Student: The surface to be covered lies on an archaeal glyoxalase and takes in parts of its strands, loops and helices.

Target: MKHPVYHSCVLLVEDVEKSKHFYNVVLGQKIVMDFGENLGFEGGLAIWNKDYALNLIFHENAKKLNVGTNNLEIYFETEDLDDLYERLVKENVTVIHPITEPPWGQRGFRIRDPDGHIVEFGEPMETTVRRLNMQGLSLEEIAKKSMMPMEFIKMALNKQ

Starting minibinder: SRLREFLERQAQNVREFAENGERFAREGIFAQDPQFAIRALRYFMPFMEEQLREFIEEVRRNGQ

Folding the sequences together gives this model.
């Protein structure tokens, strides 16, 4: 039996140039296809002008439809979490919550993209491990906090 | 043997991950963000894959 294979997720957006700037320029996502009113980024995220998309899909029913928010979350990881947070605040994005550290140590924050979709940014686990080690936690404490085994911790610290 | 030693190390890695995960469940940590359970697997599985890759390369270099 062959199951479907995930390929991409397409955001329907109000202003393609605004969203393109956000994902490509601000978030550094590499454009792999650009057809003007729709374009794709490396990794499978894509954007498509909502009016063009709804008209193509629904024809005469398109104008009865709204694109919702608060129903999906897009997750990115970055080694430079603080720098990204500061840059996004300067861009006047809506911050849902600031940088917080959950019990497992991976710091993160959430914002809204130009169309109000939830976007979360977090630390890669290796970055969390390094930060916790620099804060004085033992390898055993880091393993228990992060859920990762000791050998993962040792490997992450050796790759610095 | 080198294979036995490798397999014993991987068993220990799995035990540590499982013990931590059981504790996370018991302490209600996953309830704070259930998606972390999924993310934890996404970190652990590539790590295990890398351990295997490194072992295969070691065997190839040593002619075994």
């Amino acid at each position: 039996m062959k199951h479907p294979v995930y390929h991409s997720c397409v955001l329907l957006v109000e202003d393609v140039e605004k969203s393109k700037h956000f994902y490509n320029v601000v978030l550094g996502q590499k454009i792999v296809m650009d057809f003007g009113e729709n374009l794709g980024f490396e990794g499978g995220l894509a954007i498509w002008n909502k009016d063009y998309a709804l008209n193509l899909i629904f024809h005469e029913n398109a104008k009865k439809l709204n694109v919702g928010t608060n129903n999906l979350e897009i997750y990115f990881e970055t080694e430079d979490l603080d720098d990204l947070y500061e840059r996004l605040v300067k861009e006047n994005v809506t911050v849902i919550h600031p940088i917080t550290e959950p019990p497992w140590g991976q710091r993160g924050f959430r914002i809204r993209d130009p169309d109000g979709h939830i976007v979360e940014f977090g630390e890669p686990m290796e970055t969390t491990v390094r930060r916790l080690n620099m804060q004085g936690l033992s390898l055993e404490e880091i393993a228990k906090k992060s859920m990762m085994p000791m050998e993962f911790i040792k490997m992450a610290l050796n790759k610095q | 043997s080198r294979l036995r030693e490798f397999l014993e190390r991987q068993a220990q890695n799995v035990r540590e991950f499982a013990e931590n995960g059981e504790r996370f469940a018991r302490e209600g940590i996953f309830a704070q963000d259930p998606q972390f359970a999924i993310r934890a697997l996404r970190y652990f599985m590539p790590f295990m894959e890398e351990q295997l890759r490194e072992f295969i390369e070691e065997v190839r270099r040593n002619g075994q």

How do the two fit together?

Tutor: The binder lays two helices and their connecting loop over a hydrophobic patch formed by the target's W104, M125, M147, M148 and P149, with E77, E120 and E151 offering charged partners nearby. Every target residue we discuss is numbered 75 or above, beyond the binder's length. All structures and binding effects here are computed predictions, not measurements.

Student: What does Q10M+E49R do to the starting design?

Tutor: It is predicted to bind better. Neither original residue has a lasting contact with the target. M10, on the first helix, now grazes the target's E151, while R49, on the second, stays clear, and the binder's Q51 comes to rest against M155. That added packing may help, though neither edit can be credited alone. Both are carried forward.

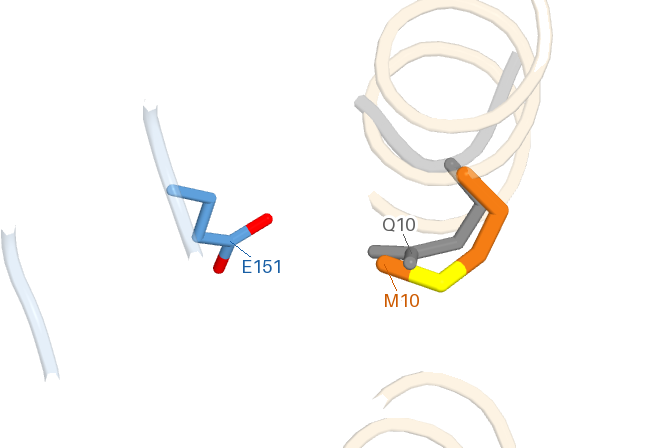
Q10M beside the target's E151, with the old side chain in gray, the new one in orange and target residues in blue. The close-ups each come from a single predicted structure, whose polar contacts are dashed; the text counts only contacts that most of the models share.

Student: And I29E+F30Y, in the binder's loop?

Tutor: This mutant ranks far lower than the best design so far. I29 lies against the target's W104, but E29 finds no partner, and the ring at position 30 moves from M147 to P103. The binder's F24 also loses M147, and F36 loses M125. Making the loop more polar probably unsettles its hydrophobic fit, so both edits are dropped.

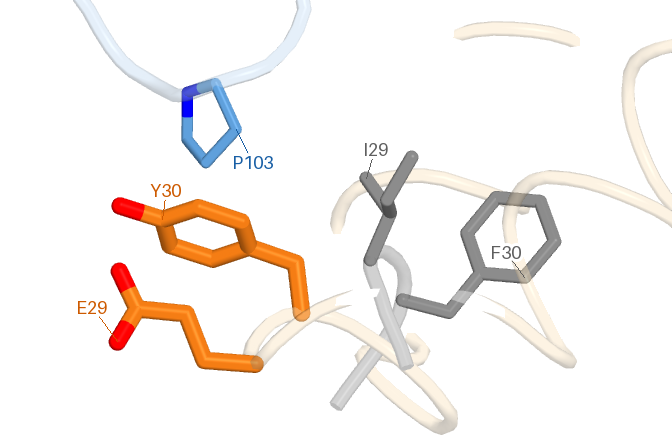
F30Y and I29E near the target's P103, with the old binder laid onto the new pose.

Student: How does N13Y+F47W fare?

Tutor: Computed binding goes down. W47, on the second helix, keeps the same target neighbors as F47: P149, E151, F152 and M155. Y13, on the first, packs against P149 and E151 but lacks the asparagine's hydrogen bond to E151, and the binder's R9 loses its salt bridge there too. The lost polar contacts are a plausible cause, though the larger W47 may contribute.

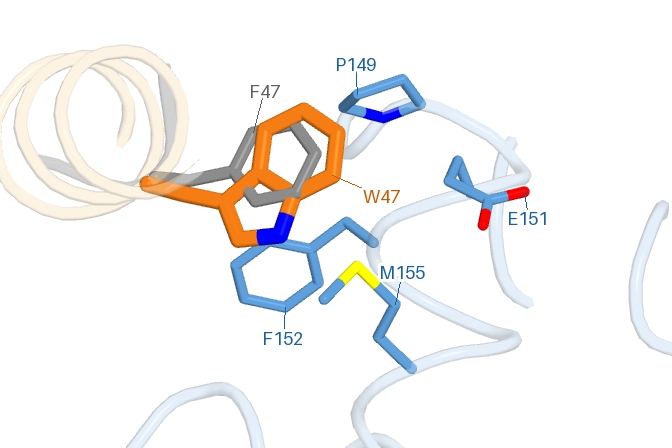
F47W among the target's P149, E151, F152 and M155.

Student: What about N20D+G21A, on the first helix?

Tutor: The prediction is for much worse binding. N20 hydrogen-bonds to the target's backbone at A143 and M147, whereas D20 only leans on M147. An amide can donate hydrogen bonds to backbone carbonyls and a carboxylate cannot, which may explain the drop. A21 only brushes M147, as the glycine does, but the binder's F17 loses M148, so the pair may also disturb nearby packing.

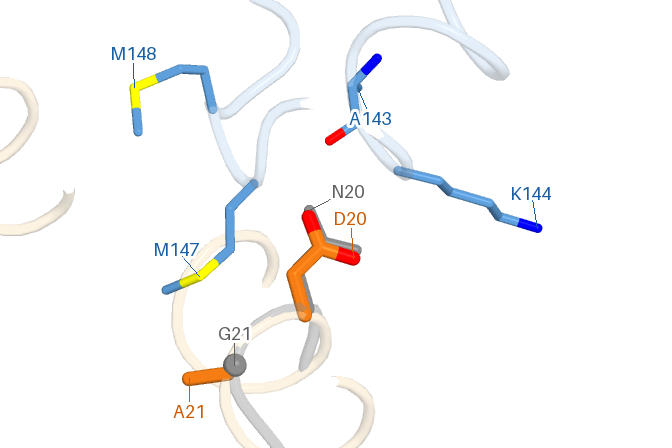
N20D and G21A with the target's A143, K144, M147 and M148.

Student: What happens with E22A alone?

Tutor: It ranks higher and joins the best design so far. Neither side chain holds a contact with the target, so the interface offers no explanation. Alanine favors helices and might steady the binder's first one, but that is an inference.

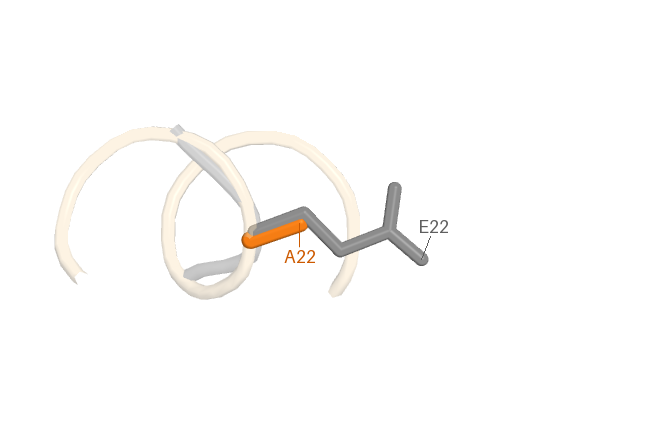
E22A, with no target residue close enough to be drawn.

Student: From that design, what does F24L+R39Q do?

Tutor: Computed binding falls sharply. F24, on the first helix, spans the target's W104 and M147, while L24 reaches only M147. On the second helix, R39 packs against Y75 and forms a salt bridge with E120. Q39 instead hydrogen-bonds to E77, Q106 and the backbone of E123. Those new bonds apparently cannot make up for losing both an aromatic contact and a charge pair.

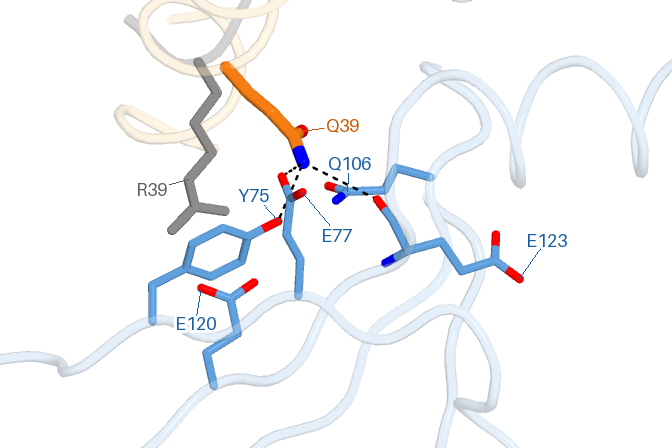
R39Q with the target's Y75, E77, Q106, E120 and E123.

Student: And N13H by itself?

Tutor: It is predicted to bind worse. H13 touches the target's E151 but gives up both the hydrogen bond to it and the packing against P149. The binder's R9 again loses its salt bridge, and N20 loses its bond to the M147 backbone. Tyrosine and histidine both disrupt the bonds to E151, which suggests that a compact amide suits this position better than a ring.

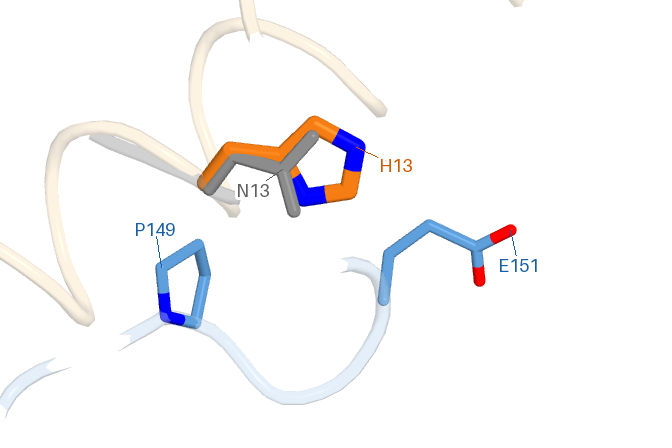
N13H beside the target's P149 and E151.

Student: Where does G21A+R23Q rank?

Tutor: Lower than the best design so far. This time A21 settles against the target's M147, but Q23 makes no lasting contact, whereas R23 lies along K144 and hydrogen-bonds to its backbone. Glutamine may be too short to do that from the first helix, although the alanine could share the cost.

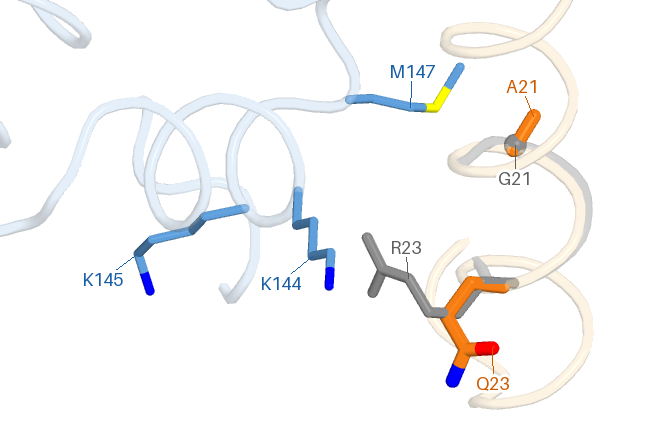
R23Q and G21A near the target's K144, K145 and M147.

Student: What comes of R9Q+I29V?

Tutor: Computed binding decreases. Q9 stays next to the target's E151 but, being neutral, cannot form the arginine's salt bridge. In the best design so far, I29 touches both P103 and W104, and the smaller V29 keeps only W104. Each edit removes something, and either could be responsible.

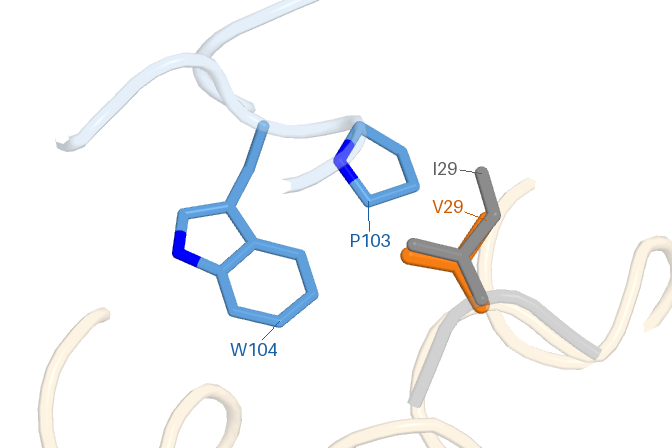
I29V beside the target's P103 and W104.

Student: How about F44Y, on the second helix?

Tutor: It ranks much lower. Both rings sit against the target's P149, but the binder's loop residues I29 and Q32 lose touch with P103. The added hydroxyl may be poorly accommodated in a hydrophobic setting and shift the binder. The local contacts alone do not explain so large an effect.

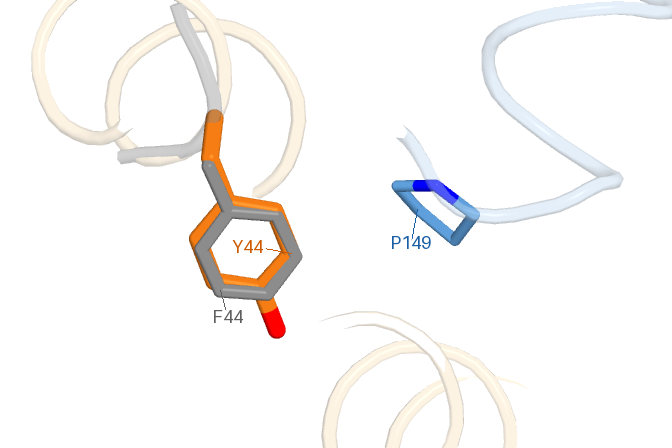
F44Y next to the target's P149.

Student: What does F36N do, on the same helix?

Tutor: Worse binding is predicted. F36 fits among the target's W104, M125 and M147. N36 packs against W104 and gains a hydrogen bond to it, but reaches neither methionine. The binder's Y43 also leaves Q106 and picks up P124, E126 and the M125 backbone. A small polar group seems a poor substitute for a ring that bridges this patch.

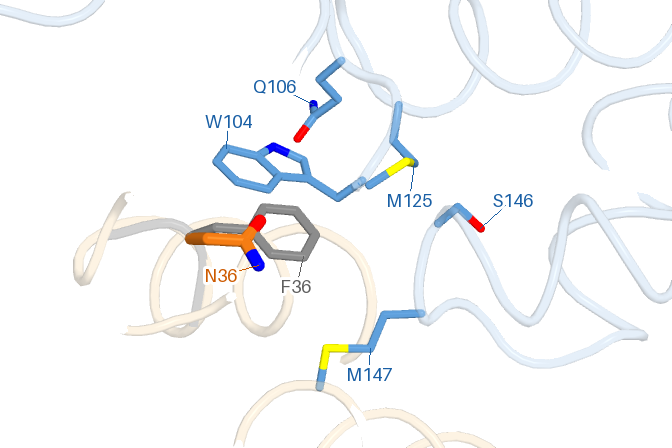
F36N with the target's W104, Q106, M125, S146 and M147.

Student: And Y43S?

Tutor: Computed binding drops. Y43 does two jobs from the second helix, hydrogen-bonding to the target's E77 and Q106 while packing against them, M125 and M148. S43 touches only M125 and F152, and the binder's loop slips off P103. Serine keeps a hydroxyl but presumably lacks the reach to deliver it to the same partners.

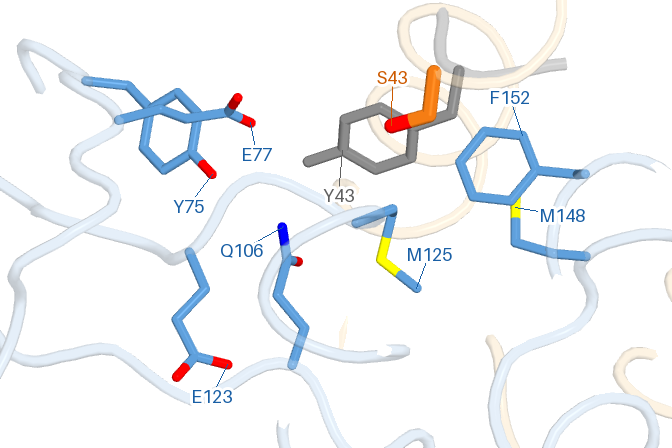
Y43S with the target's Y75, E77, Q106, E123, M125, M148 and F152.

Student: What is the result for E16I+F36Y?

Tutor: This pair is predicted to bind far worse. I16, on the first helix, still meets the target's P149 but loses the glutamate's hydrogen bond to the M150 backbone. Y36 keeps W104 and M125 and bonds to the S146 backbone, yet loses M147. The binder's N20 also loses its bond to the M147 backbone. Either edit may be loosening the hold on this stretch of the target.

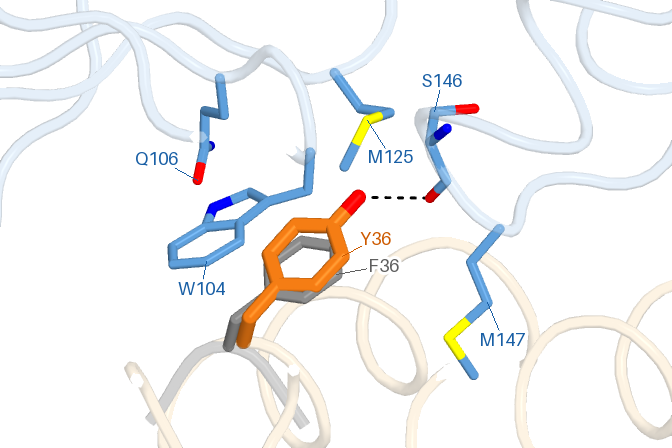
F36Y with the target's W104, Q106, M125, S146 and M147.

Student: How does I29L+F36M compare?

Tutor: It ranks lower. L29 keeps the target's P103 but not W104, and M36 keeps W104 and M147 but not M125. Both remain hydrophobic, so shape appears to matter as well. Every replacement at either position covers less of the original patch.

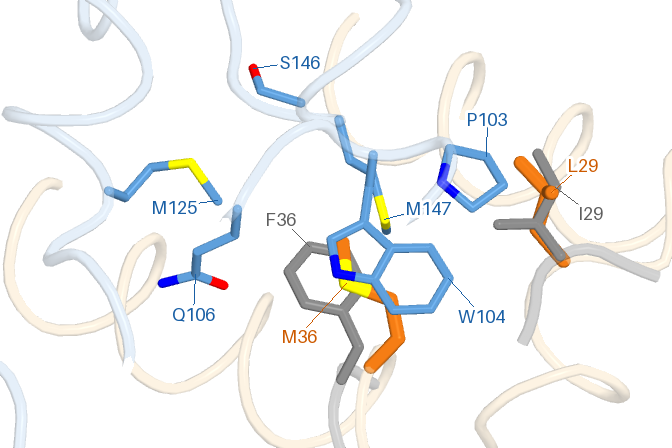
F36M and I29L with the target's P103, W104, Q106, M125, S146 and M147.

Student: What about F17Y+R23H, on the first helix?

Tutor: Computed binding goes down a long way. Y17 packs against the target's M147 and M148 as F17 does, but H23 loses K144 entirely. The binder's N20 trades its backbone bond at M147 for one at M148, hinting at a shifted helix. Both the missing arginine and a hydroxyl near the methionines could contribute.

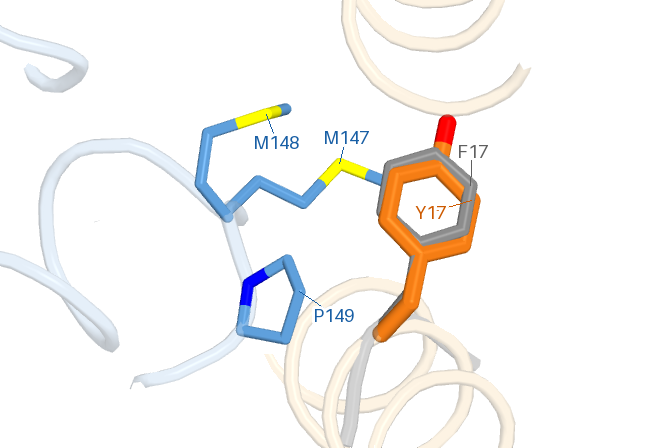
F17Y beside the target's M147, M148 and P149.

Student: And P46A+E54K, on the second helix?

Tutor: The mutant is predicted to bind better, and both edits are kept. Position 46 has no lasting target contact before or after, and K54 only skims M155, where E54 has no steady partner. The contacts explain little. Replacing proline may give a more regular helix, and lysine may suit the acidic E151 region, but the two effects cannot be separated.

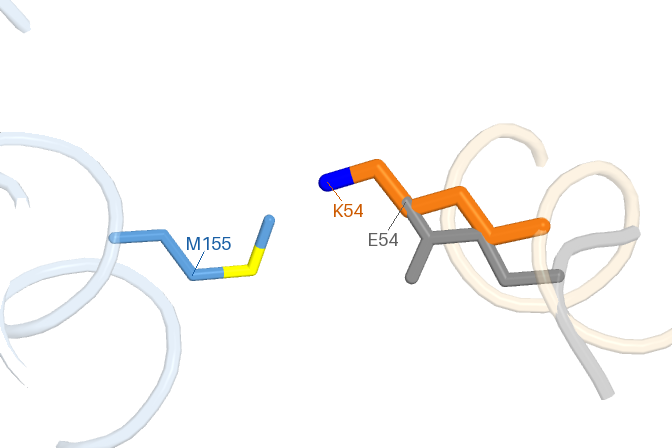
E54K near the target's M155.

Student: With those in place, what does G21Q+A40L do?

Tutor: It ranks far lower. Q21 presses against the target's M147, which the glycine only brushes, and L40, on the second helix, touches M147 as the alanine does. Meanwhile the binder's F17 loses M147 and M148, and its D33 loses a salt bridge with R110. The extra bulk probably crowds the space around M147 and pushes F17 away.

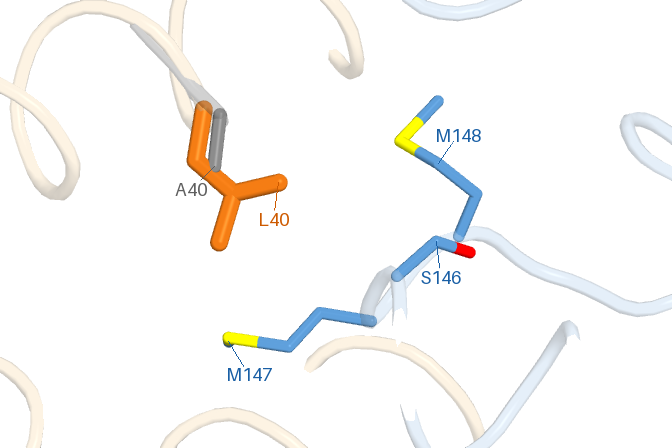
A40L with the target's S146, M147 and M148.

Student: How does M10I+R23E fare?

Tutor: Computed binding declines. I10 loses the methionine's light touch on the target's E151, and E23 makes no contact with K144, despite their opposite charges. Arginine's hydrogen bond is to the backbone there, so reach and a donor group probably matter more than charge pairing. That fits glutamine and histidine too, though position 23 never changes alone.

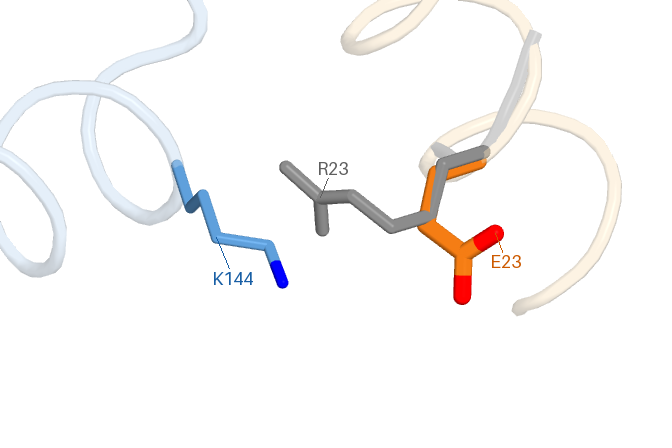
R23E near the target's K144.

Student: Which design comes out best overall?

Tutor: The one carrying Q10M+E22A+P46A+E49R+E54K. It is predicted to bind far better than the start, with a confidently modelled interface, and all its edits lie at the rim or away from the target.

Final design: SRLREFLERMAQNVREFAENGARFAREGIFAQDPQFAIRALRYFMAFMREQLRKFIEEVRRNGQ

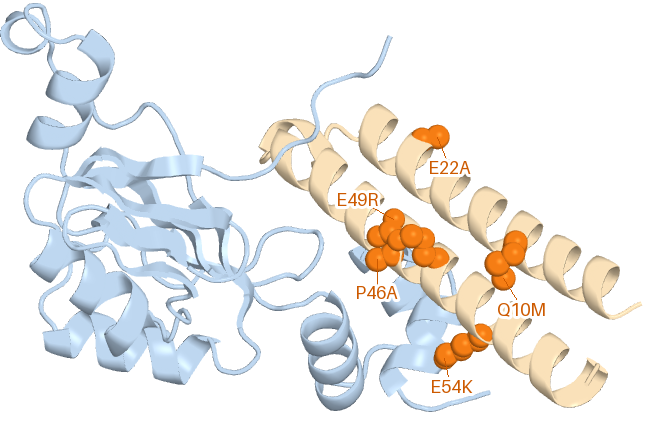
The whole final complex, with the target in pale blue, the binder in pale orange and side chains that differ from the start as orange spheres.

Student: So what does this target want from a binder?

Tutor: The predictions favor a close hydrophobic fit around the target's W104, M125 and M147 to P149. On the binder, that means phenylalanines at 17, 24, 30, 36, 44 and 47, isoleucine at 29, and small residues at 21 and 40 to leave room for M147. Y43 adds a ring whose hydroxyl reaches E77 and Q106.

Around that core, they favor the binder's R9 and N13 facing E151, R39 pairing with E120, and E16, N20 and R23 hydrogen-bonding to the target's backbone. The evidence is most direct for positions 13, 36, 43 and 44, which are each changed alone.

They disfavor adding hydroxyls or charge to the hydrophobic core, crowding M147, and shortening side chains that reach polar partners. The predicted gains come from keeping those contacts while adjusting the outer positions of the helices.